The target is an aminoglycoside phosphotransferase domain-containing protein from Actinomycetaceae.

Target sequence: MTTSPLYLAALAVGALGVEIVSTRQPFVETEDFVSGCVLDSQGRHWMVKVPKNGTAATSLEAEAALAPQLLEELRAGRLPFDIMRPAGFVDADTGGRAVVYPEPFGRALVFEALGEEEVREMGRTLAAIHSIDRDVVARSGLPVYTAAQWRERVRAELEAADQETSLPTVLRQRWMDVLDSDAVWDFEETVVHGDVASDNFLWSNGSVASVLGFGEAHVGDPARDLAAMLVLDDDQWPSFITSYENARSVELSEADYTRIIFTSEFAIIRWLMYGIRTGSMEIRNDAVQMIAALAEDVREAPDLLPAPPAADPAFTESSSDAEASGEAELTGETAVTAPDWADPHEAEFPPR

Starting minibinder sequence: MYEEFLYELAELQKNGIKLRDVNYEELGIKYFGDPESSYNFASLYPDPEENAKENGFDSLEEMKEFLKELASTGDFSPLKR

Computed backbone of the complex, before any changes:
Amino acid sequence: MTTSPLYLAALAVGALGVEIVSTRQPFVETEDFVSGCVLDSQGRHWMVKVPKNGTAATSLEAEAALAPQLLEELRAGRLPFDIMRPAGFVDADTGGRAVVYPEPFGRALVFEALGEEEVREMGRTLAAIHSIDRDVVARSGLPVYTAAQWRERVRAELEAADQETSLPTVLRQRWMDVLDSDAVWDFEETVVHGDVASDNFLWSNGSVASVLGFGEAHVGDPARDLAAMLVLDDDQWPSFITSYENARSVELSEADYTRIIFTSEFAIIRWLMYGIRTGSMEIRNDAVQMIAALAEDVREAPDLLPAPPAADPAFTESSSDAEASGEAELTGETAVTAPDWADPHEAEFPPR
Amino acid sequence: MYEEFLYELAELQKNGIKLRDVNYEELGIKYFGDPESSYNFASLYPDPEENAKENGFDSLEEMKEFLKELASTGDFSPLKR
Repeated sequence: MTTSPLYLAALAVGALGVEIVSTRQPFVETEDFVSGCVLDSQGRHWMVKVPKNGTAATSLEAEAALAPQLLEELRAGRLPFDIMRPAGFVDADTGGRAVVYPEPFGRALVFEALGEEEVREMGRTLAAIHSIDRDVVARSGLPVYTAAQWRERVRAELEAADQETSLPTVLRQRWMDVLDSDAVWDFEETVVHGDVASDNFLWSNGSVASVLGFGEAHVGDPARDLAAMLVLDDDQWPSFITSYENARSVELSEADYTRIIFTSEFAIIRWLMYGIRTGSMEIRNDAVQMIAALAEDVREAPDLLPAPPAADPAFTESSSDAEASGEAELTGETAVTAPDWADPHEAEFPPR
Repeated sequence: MYEEFLYELAELQKNGIKLRDVNYEELGIKYFGDPESSYNFASLYPDPEENAKENGFDSLEEMKEFLKELASTGDFSPLKR
């Protein structure tokens, strides 16, 4: 369906009672969202974000519930970036509510194109997110998982996926070995962004000016966010992770790396389950092909993961990418927040 | 600082300066310390009367009335010509 700029403009009128005097094209459309920017008669710039399905609508409501708590952190000087600031809501044509925000500041950059200083800034930015007081998320009514609860949630999702598509034995065993290792799942829970993707980080002057897409935020496993950065080249990853470790004052263990790699692989399962939940045969078939490709990679190179420092079983990973895994399912559902290489935000940018 | 930038754009527009004629490099330096930053925000909007004509209206006022009607009824079927 082709979305009219006039539709987005009318939604802004309905949400805020403003007069809209101009619209901007092109707008950004993903599997989950349509968004675009409009100009009001007072010269204010607004972004309208419209959910295309029920899961996307829930994500927007979660983002809106968290925003007041994050704004308190920003005002207190504890956040080094701005966020989307919901200003109004209006019923969407497709169901759920659209949200209208002041247009966020900054320009998205593709993670693979980041320079050395920008890679270090991403490390600091994720560290800042993971250092947010967990009560910020809990008071907002968003999910709070212990490590054990998260582990069991992942195990249940693996079992559900296996029932839906009879997973290749090599992958099922590989992932069960990780899930059965107590040391791998002995981690300190943090605030998690939940949807780290290029389009969710807007830049100005070499720094992250705005972070978008908190609709998947929760307390849980920081590996969820770190795994998304596995798209970085081998020579960039050390700069990223060292910057993160320094800003967090932590040192990642072998168990942490095992969980990060597992999490990047397991994003394919989340993509599969998204396709099943939404009834998309295209996404289901894509996920099945990615599973088969990963299984072939694992068969060819079974011993690629470092052994954890405890007595955990090692498993092998030769994933073709963490990006595809991270984008396949979880990033697509909060589309403003998820870069999908198949659904780029073309060159840019502020239609954010 | 972003809100102050937007209010200055609004003030310029009230004084008859079209958005395409604004010195975005100067404003970028003023509000963001970067001549490119304001360009990404403000240079993308067509003039309101031109935008209205491109969307099939005879005037901006006609477009504004159409949008108000869509918003008040919640019926977007007129957009599906």

Nothing here was measured experimentally; structures and binding effects alike are computational predictions.

The first mutant changes binder Tyr2 to Lys in helix 1, and predicted affinity stays about the same. The tyrosine lies against target Glu103 and hydrogen-bonds to its backbone, whereas the lysine finds no lasting partner. Those contacts therefore seem dispensable in this setting. The starting sequence remains the working design.

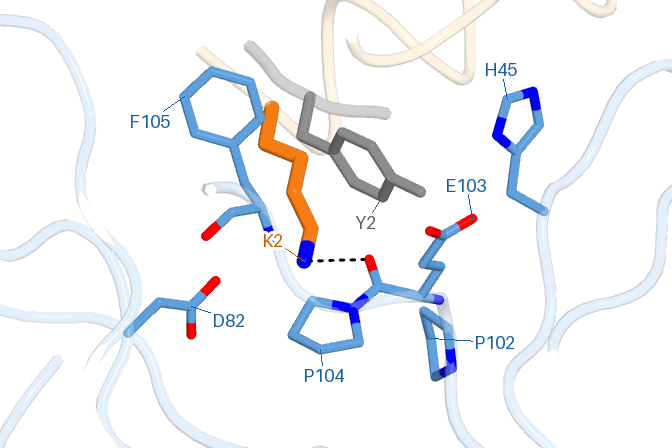
Binder Tyr2 to Lys, with the old side chain in gray, the new one in orange, and target residues including Glu103, Pro104 and Phe105 in blue. Each close-up shows one of several predicted models, with close polar atoms joined by dashes; the text counts only contacts that most of the models share.

Ala10 to Leu in binder helix 1, combined with Lys64 to His in helix 5, is expected to reduce affinity. Alanine fits against target Gln42, which the larger leucine only grazes. Histidine still touches target Glu19 but, being mostly uncharged, lacks the lysine's salt bridge. The binder also shifts, and its Tyr45 leaves target Ser22, Thr23 and Arg24 while gaining hydrogen bonds to target Gly43 and His45. Added bulk or lost charge could be responsible, and neither change is kept.

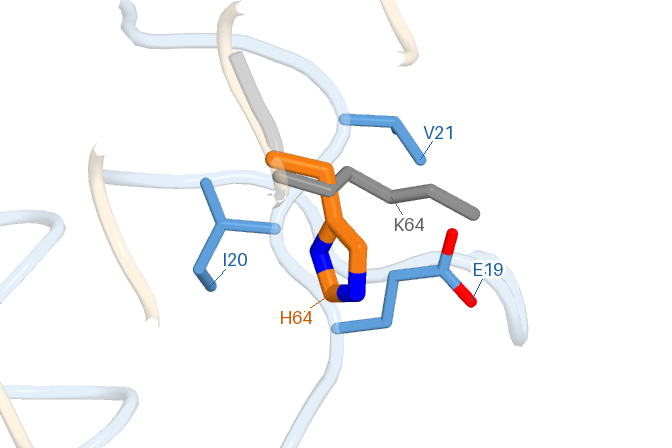
Binder Lys64 to His, with target Glu19, Ile20 and Val21.

The next mutant pairs Gln13 to Tyr in binder helix 1 with Leu67 to Ile in helix 5. Predicted affinity rises. The glutamine hardly reaches target Gly43, but the broad tyrosine ring rests on target Leu39, Ser41 and Gly43. Isoleucine occupies the same hydrophobic patch as leucine, formed by target Leu6, Ala9, Ala10 and Ile20. Elsewhere, binder Asn55 gains a hydrogen bond to target Thr23. The tyrosine's wider coverage is a plausible cause, though the two effects cannot be separated. Both changes enter the working design.

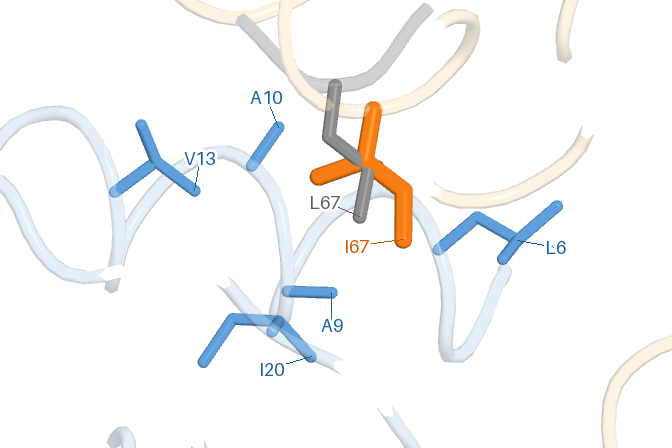
Binder Leu67 to Ile, among target Leu6, Ala9, Ala10, Val13 and Ile20.

Pro46 to Asn, in the binder loop after helix 3, is predicted to be tolerated, with no clear gain. Proline only brushes target Ser22, and asparagine is similarly peripheral beside target Ser22 and Thr23. Neighbouring binder Tyr45 loses contact with target Val38 and Leu39 and its hydrogen bond to target Glu103, apparently at little cost. Proline stays.

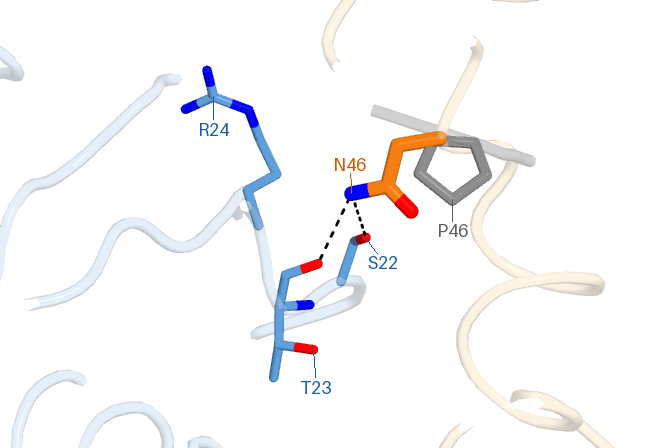
Binder Pro46 to Asn, beside target Ser22, Thr23 and Arg24.

At the same binder position, Pro46 to Leu leaves predicted affinity essentially unchanged. Leucine just skims target Ser22, and binder Tyr45 gives up the same contacts as before. Since polar and hydrophobic replacements fare alike, this side chain probably has too little contact to matter much. The working design keeps proline.

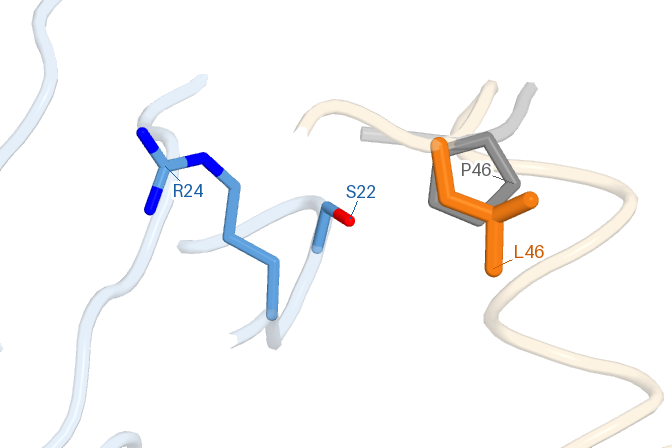
Binder Pro46 to Leu, beside target Ser22 and Arg24.

A mutant carrying Phe41 to Asn in helix 3 and Ala71 to Met in helix 5 is expected to be a much weaker binder. The phenylalanine ring lies against target His45 and Glu103, while asparagine offers only a backbone hydrogen bond to target Arg24. Methionine keeps the alanine's contacts with target Ala10 and Val13 and extends to Gly14. Meanwhile, binder Ile67 loses target Ile20, and binder Asn55 loses its hydrogen bond to target Thr23. Missing aromatic packing and crowding under helix 5 may both contribute. The pair is discarded.

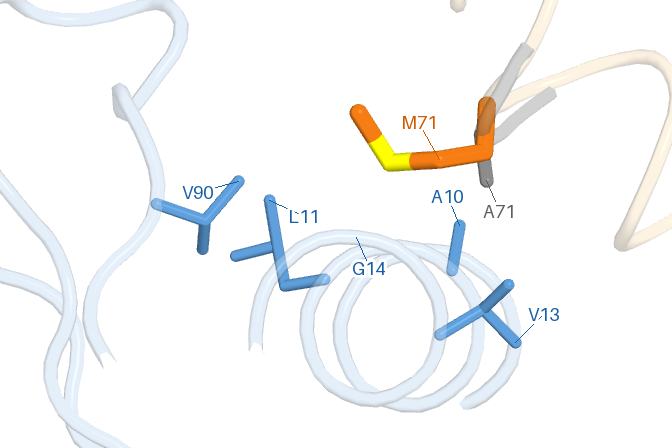
Binder Ala71 to Met, with target residues including Ala10, Val13 and Gly14.

Together, Lys14 to Arg in binder helix 1 and Ser38 to Val in helix 3 are expected to enhance affinity. Arginine preserves the lysine's contact with target Gln42 and adds a hydrogen bond to its backbone, a role suited to a side chain rich in donors. Valine lightly touches target Phe105, where serine had no stable contact. The backbone of binder Phe32 also gains a hydrogen bond to target Asn205, and binder Glu36 forms a salt bridge with target Arg107. The benefit may be shared, and both changes are carried forward.

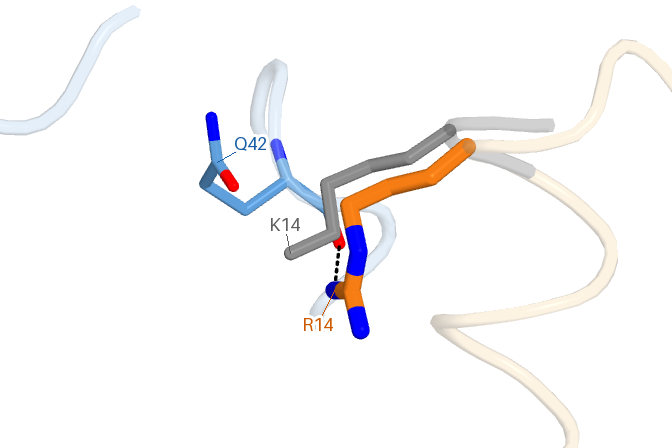
Binder Lys14 to Arg, next to target Gln42.

With Pro48 to Leu in binder helix 4 and Phe57 to Glu in the following loop, the design is far less likely to bind, by the model. Beforehand, the proline rests on target Val21 and the phenylalanine on target Leu6. The mutant cannot be placed reliably on the target, so its contacts are unknown. A charge beside a hydrophobic patch is probably costly, and replacing proline may alter the helix, but neither effect is isolated. The working design stands.

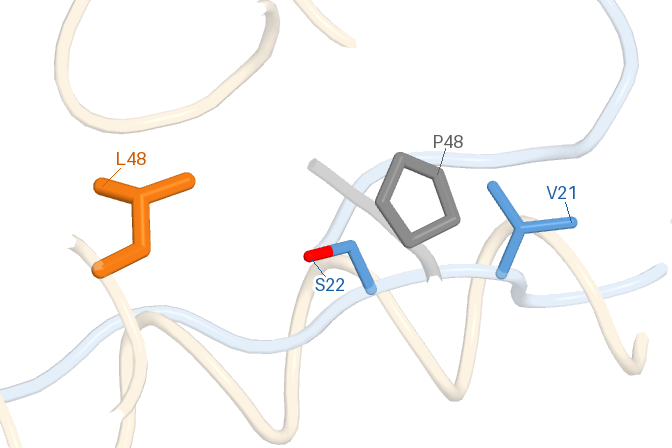
Binder Pro48 to Leu, overlaid on the working design's pose, with target Val21 and Ser22.

Leu9 to His in binder helix 1 comes with Leu79 to Val in the C-terminal loop, and predicted affinity falls. Histidine keeps the leucine's contact with target His45 and adds a hydrogen bond. Valine touches target Ser4, Leu6 and Tyr7, just as leucine does. The contacts do not explain the decline, a reminder that an extra hydrogen bond guarantees nothing. Both leucines are retained.

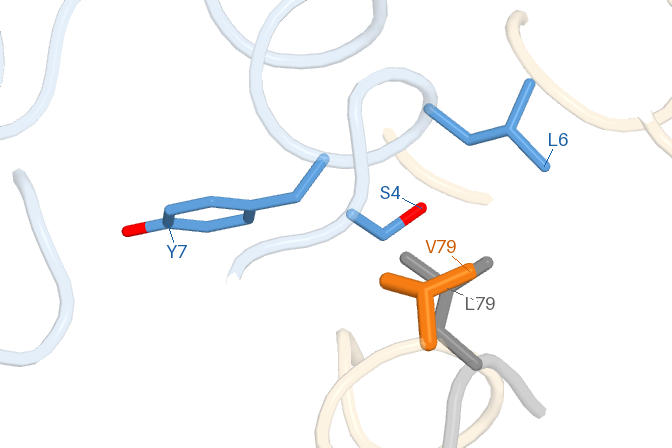
Binder Leu79 to Val, with target Ser4, Leu6 and Tyr7.

Ser37 to Ala, in binder helix 3, is predicted to be advantageous. Serine sits against target Phe105 and Ser204 and hydrogen-bonds to the latter, while alanine scarcely meets either. The recently gained links to target Asn205 and Arg107 disappear, but binder Tyr2 settles against target Glu103 and binder Asn51 against target Thr23. Alanine may help by stabilizing the helix or by sparing a hydroxyl the cost of leaving water; the contacts alone give no clear answer. The change joins the working design.

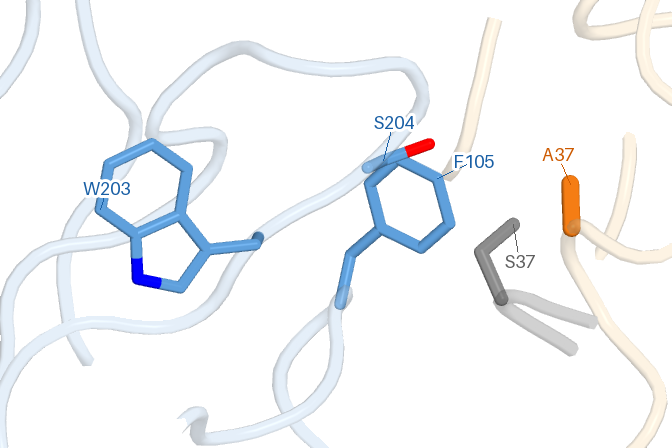
Binder Ser37 to Ala, near target Phe105, Trp203 and Ser204.

Combining Asn51 to Ser in binder helix 4 with Ala71 to Ile in helix 5 is predicted to be damaging. Serine preserves the hydrogen bonds to target Thr23 but not the asparagine's packing against it. Isoleucine reaches beyond target Ala10 and Val13 to Gly14, and binder Ile67 again loses target Ile20. This echo of the methionine mutant suggests that bulk at binder position 71 unseats helix 5, although each case includes a second change. Neither change is adopted.

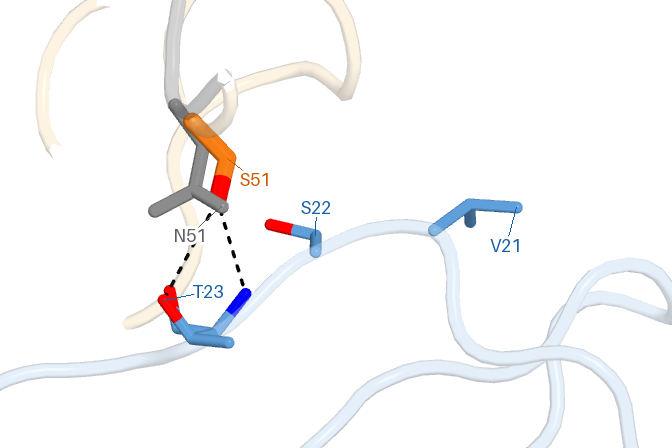
Binder Asn51 to Ser, with target Val21, Ser22 and Thr23.

Changing Tyr45 to Gln, in the loop after helix 3, is expected to give a stronger binder. The tyrosine hydrogen-bonds to target Arg24 and lies against both that residue and target His45. Glutamine instead packs against and hydrogen-bonds to the histidine. Binder Tyr13 gains contact with target Gln42 and binder Pro46 with target Ser22, while binder Leu9 loses the histidine. A slimmer polar side chain may let its neighbours settle more comfortably. Glutamine is kept.

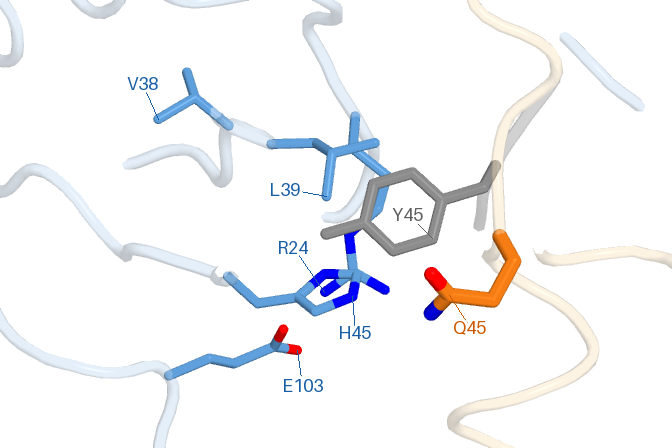
Binder Tyr45 to Gln, among target Arg24, Val38, Leu39, His45 and Glu103.

Tyr2 to Asn and Arg14 to Phe, both in binder helix 1, make predicted affinity fall sharply. The tyrosine spans target Glu103, Pro104 and Phe105 and hydrogen-bonds to the Glu103 backbone; asparagine retains only Phe105. Phenylalanine still touches target Gln42, but its ring cannot donate the arginine's hydrogen bond. The earlier tolerance of lysine at position 2 points toward Arg14, yet the design has changed since then, so blame remains uncertain. The working design is unaltered.

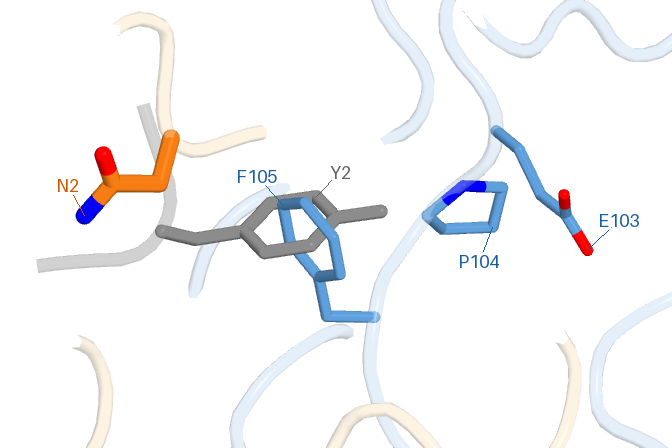
Binder Tyr2 to Asn, with target Glu103, Pro104 and Phe105.

Lys68 to Arg, in binder helix 5, is about as likely to bind as the working design, by the model. Arginine maintains the salt bridge to target Glu19 without the lysine's close packing, and binder Tyr2 loses its packing against target Glu103. Charge seems to matter more here than exact shape. Lysine stays.

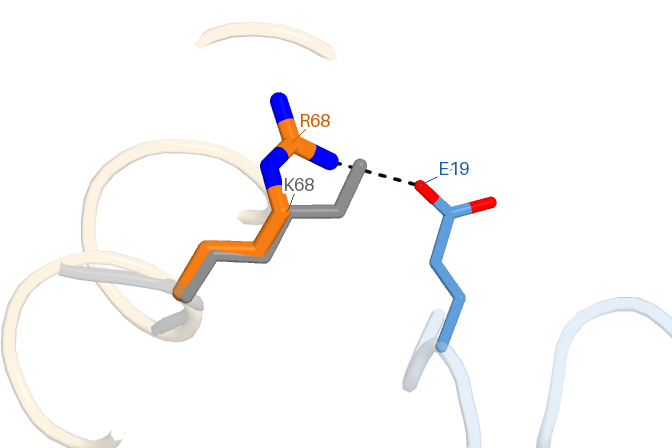
Binder Lys68 to Arg, next to target Glu19.

The best design overall carries Gln13 to Tyr, Lys14 to Arg, Ser37 to Ala, Ser38 to Val, Tyr45 to Gln and Leu67 to Ile. It is expected to be a much stronger binder than the starting design, and its interface is modelled with confidence.

Final sequence: MYEEFLYELAELYRNGIKLRDVNYEELGIKYFGDPEAVYNFASLQPDPEENAKENGFDSLEEMKEFIKELASTGDFSPLKR

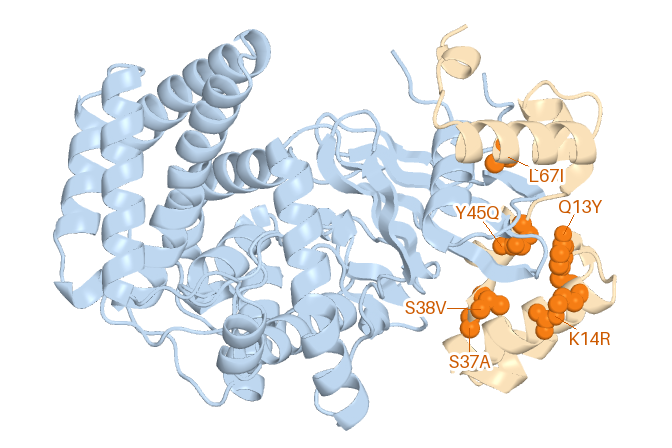
The whole final complex, with the target in pale blue, the binder in pale orange, and side chains that differ from the start as orange spheres.

The predictions favor a binder that covers the target's N-terminal helix with hydrophobic side chains. Binder Phe57, Met63, Phe66, Ile67, Leu70, Phe76 and Leu79 do this around target Leu6, Tyr7 and Ala10, with a small Ala71 against target Val13. Alongside, positive charges at binder positions 64 and 68 pair with target Glu19, and the amides of binder Asn51 and Asn55 hydrogen-bond to target Thr23.

Around target Gln42, the favored combination is an aromatic residue at binder position 13 and a hydrogen-bond donor at 14. Target His45 is met by the binder's aromatic Phe41 and polar Gln45, and target Phe105 by binder Tyr2, Phe32 and Val38, with alanine preferred to serine at nearby position 37. Binder position 46 is permissive.

The warnings all come from paired changes and are therefore less certain. On the binder, the predictions argue against enlarging Ala10 or Ala71, making Leu9, Phe41 or Phe57 polar, shortening Asn51 or Leu79, replacing Pro48, and giving up the Lys64 salt bridge or the Arg14 hydrogen bond.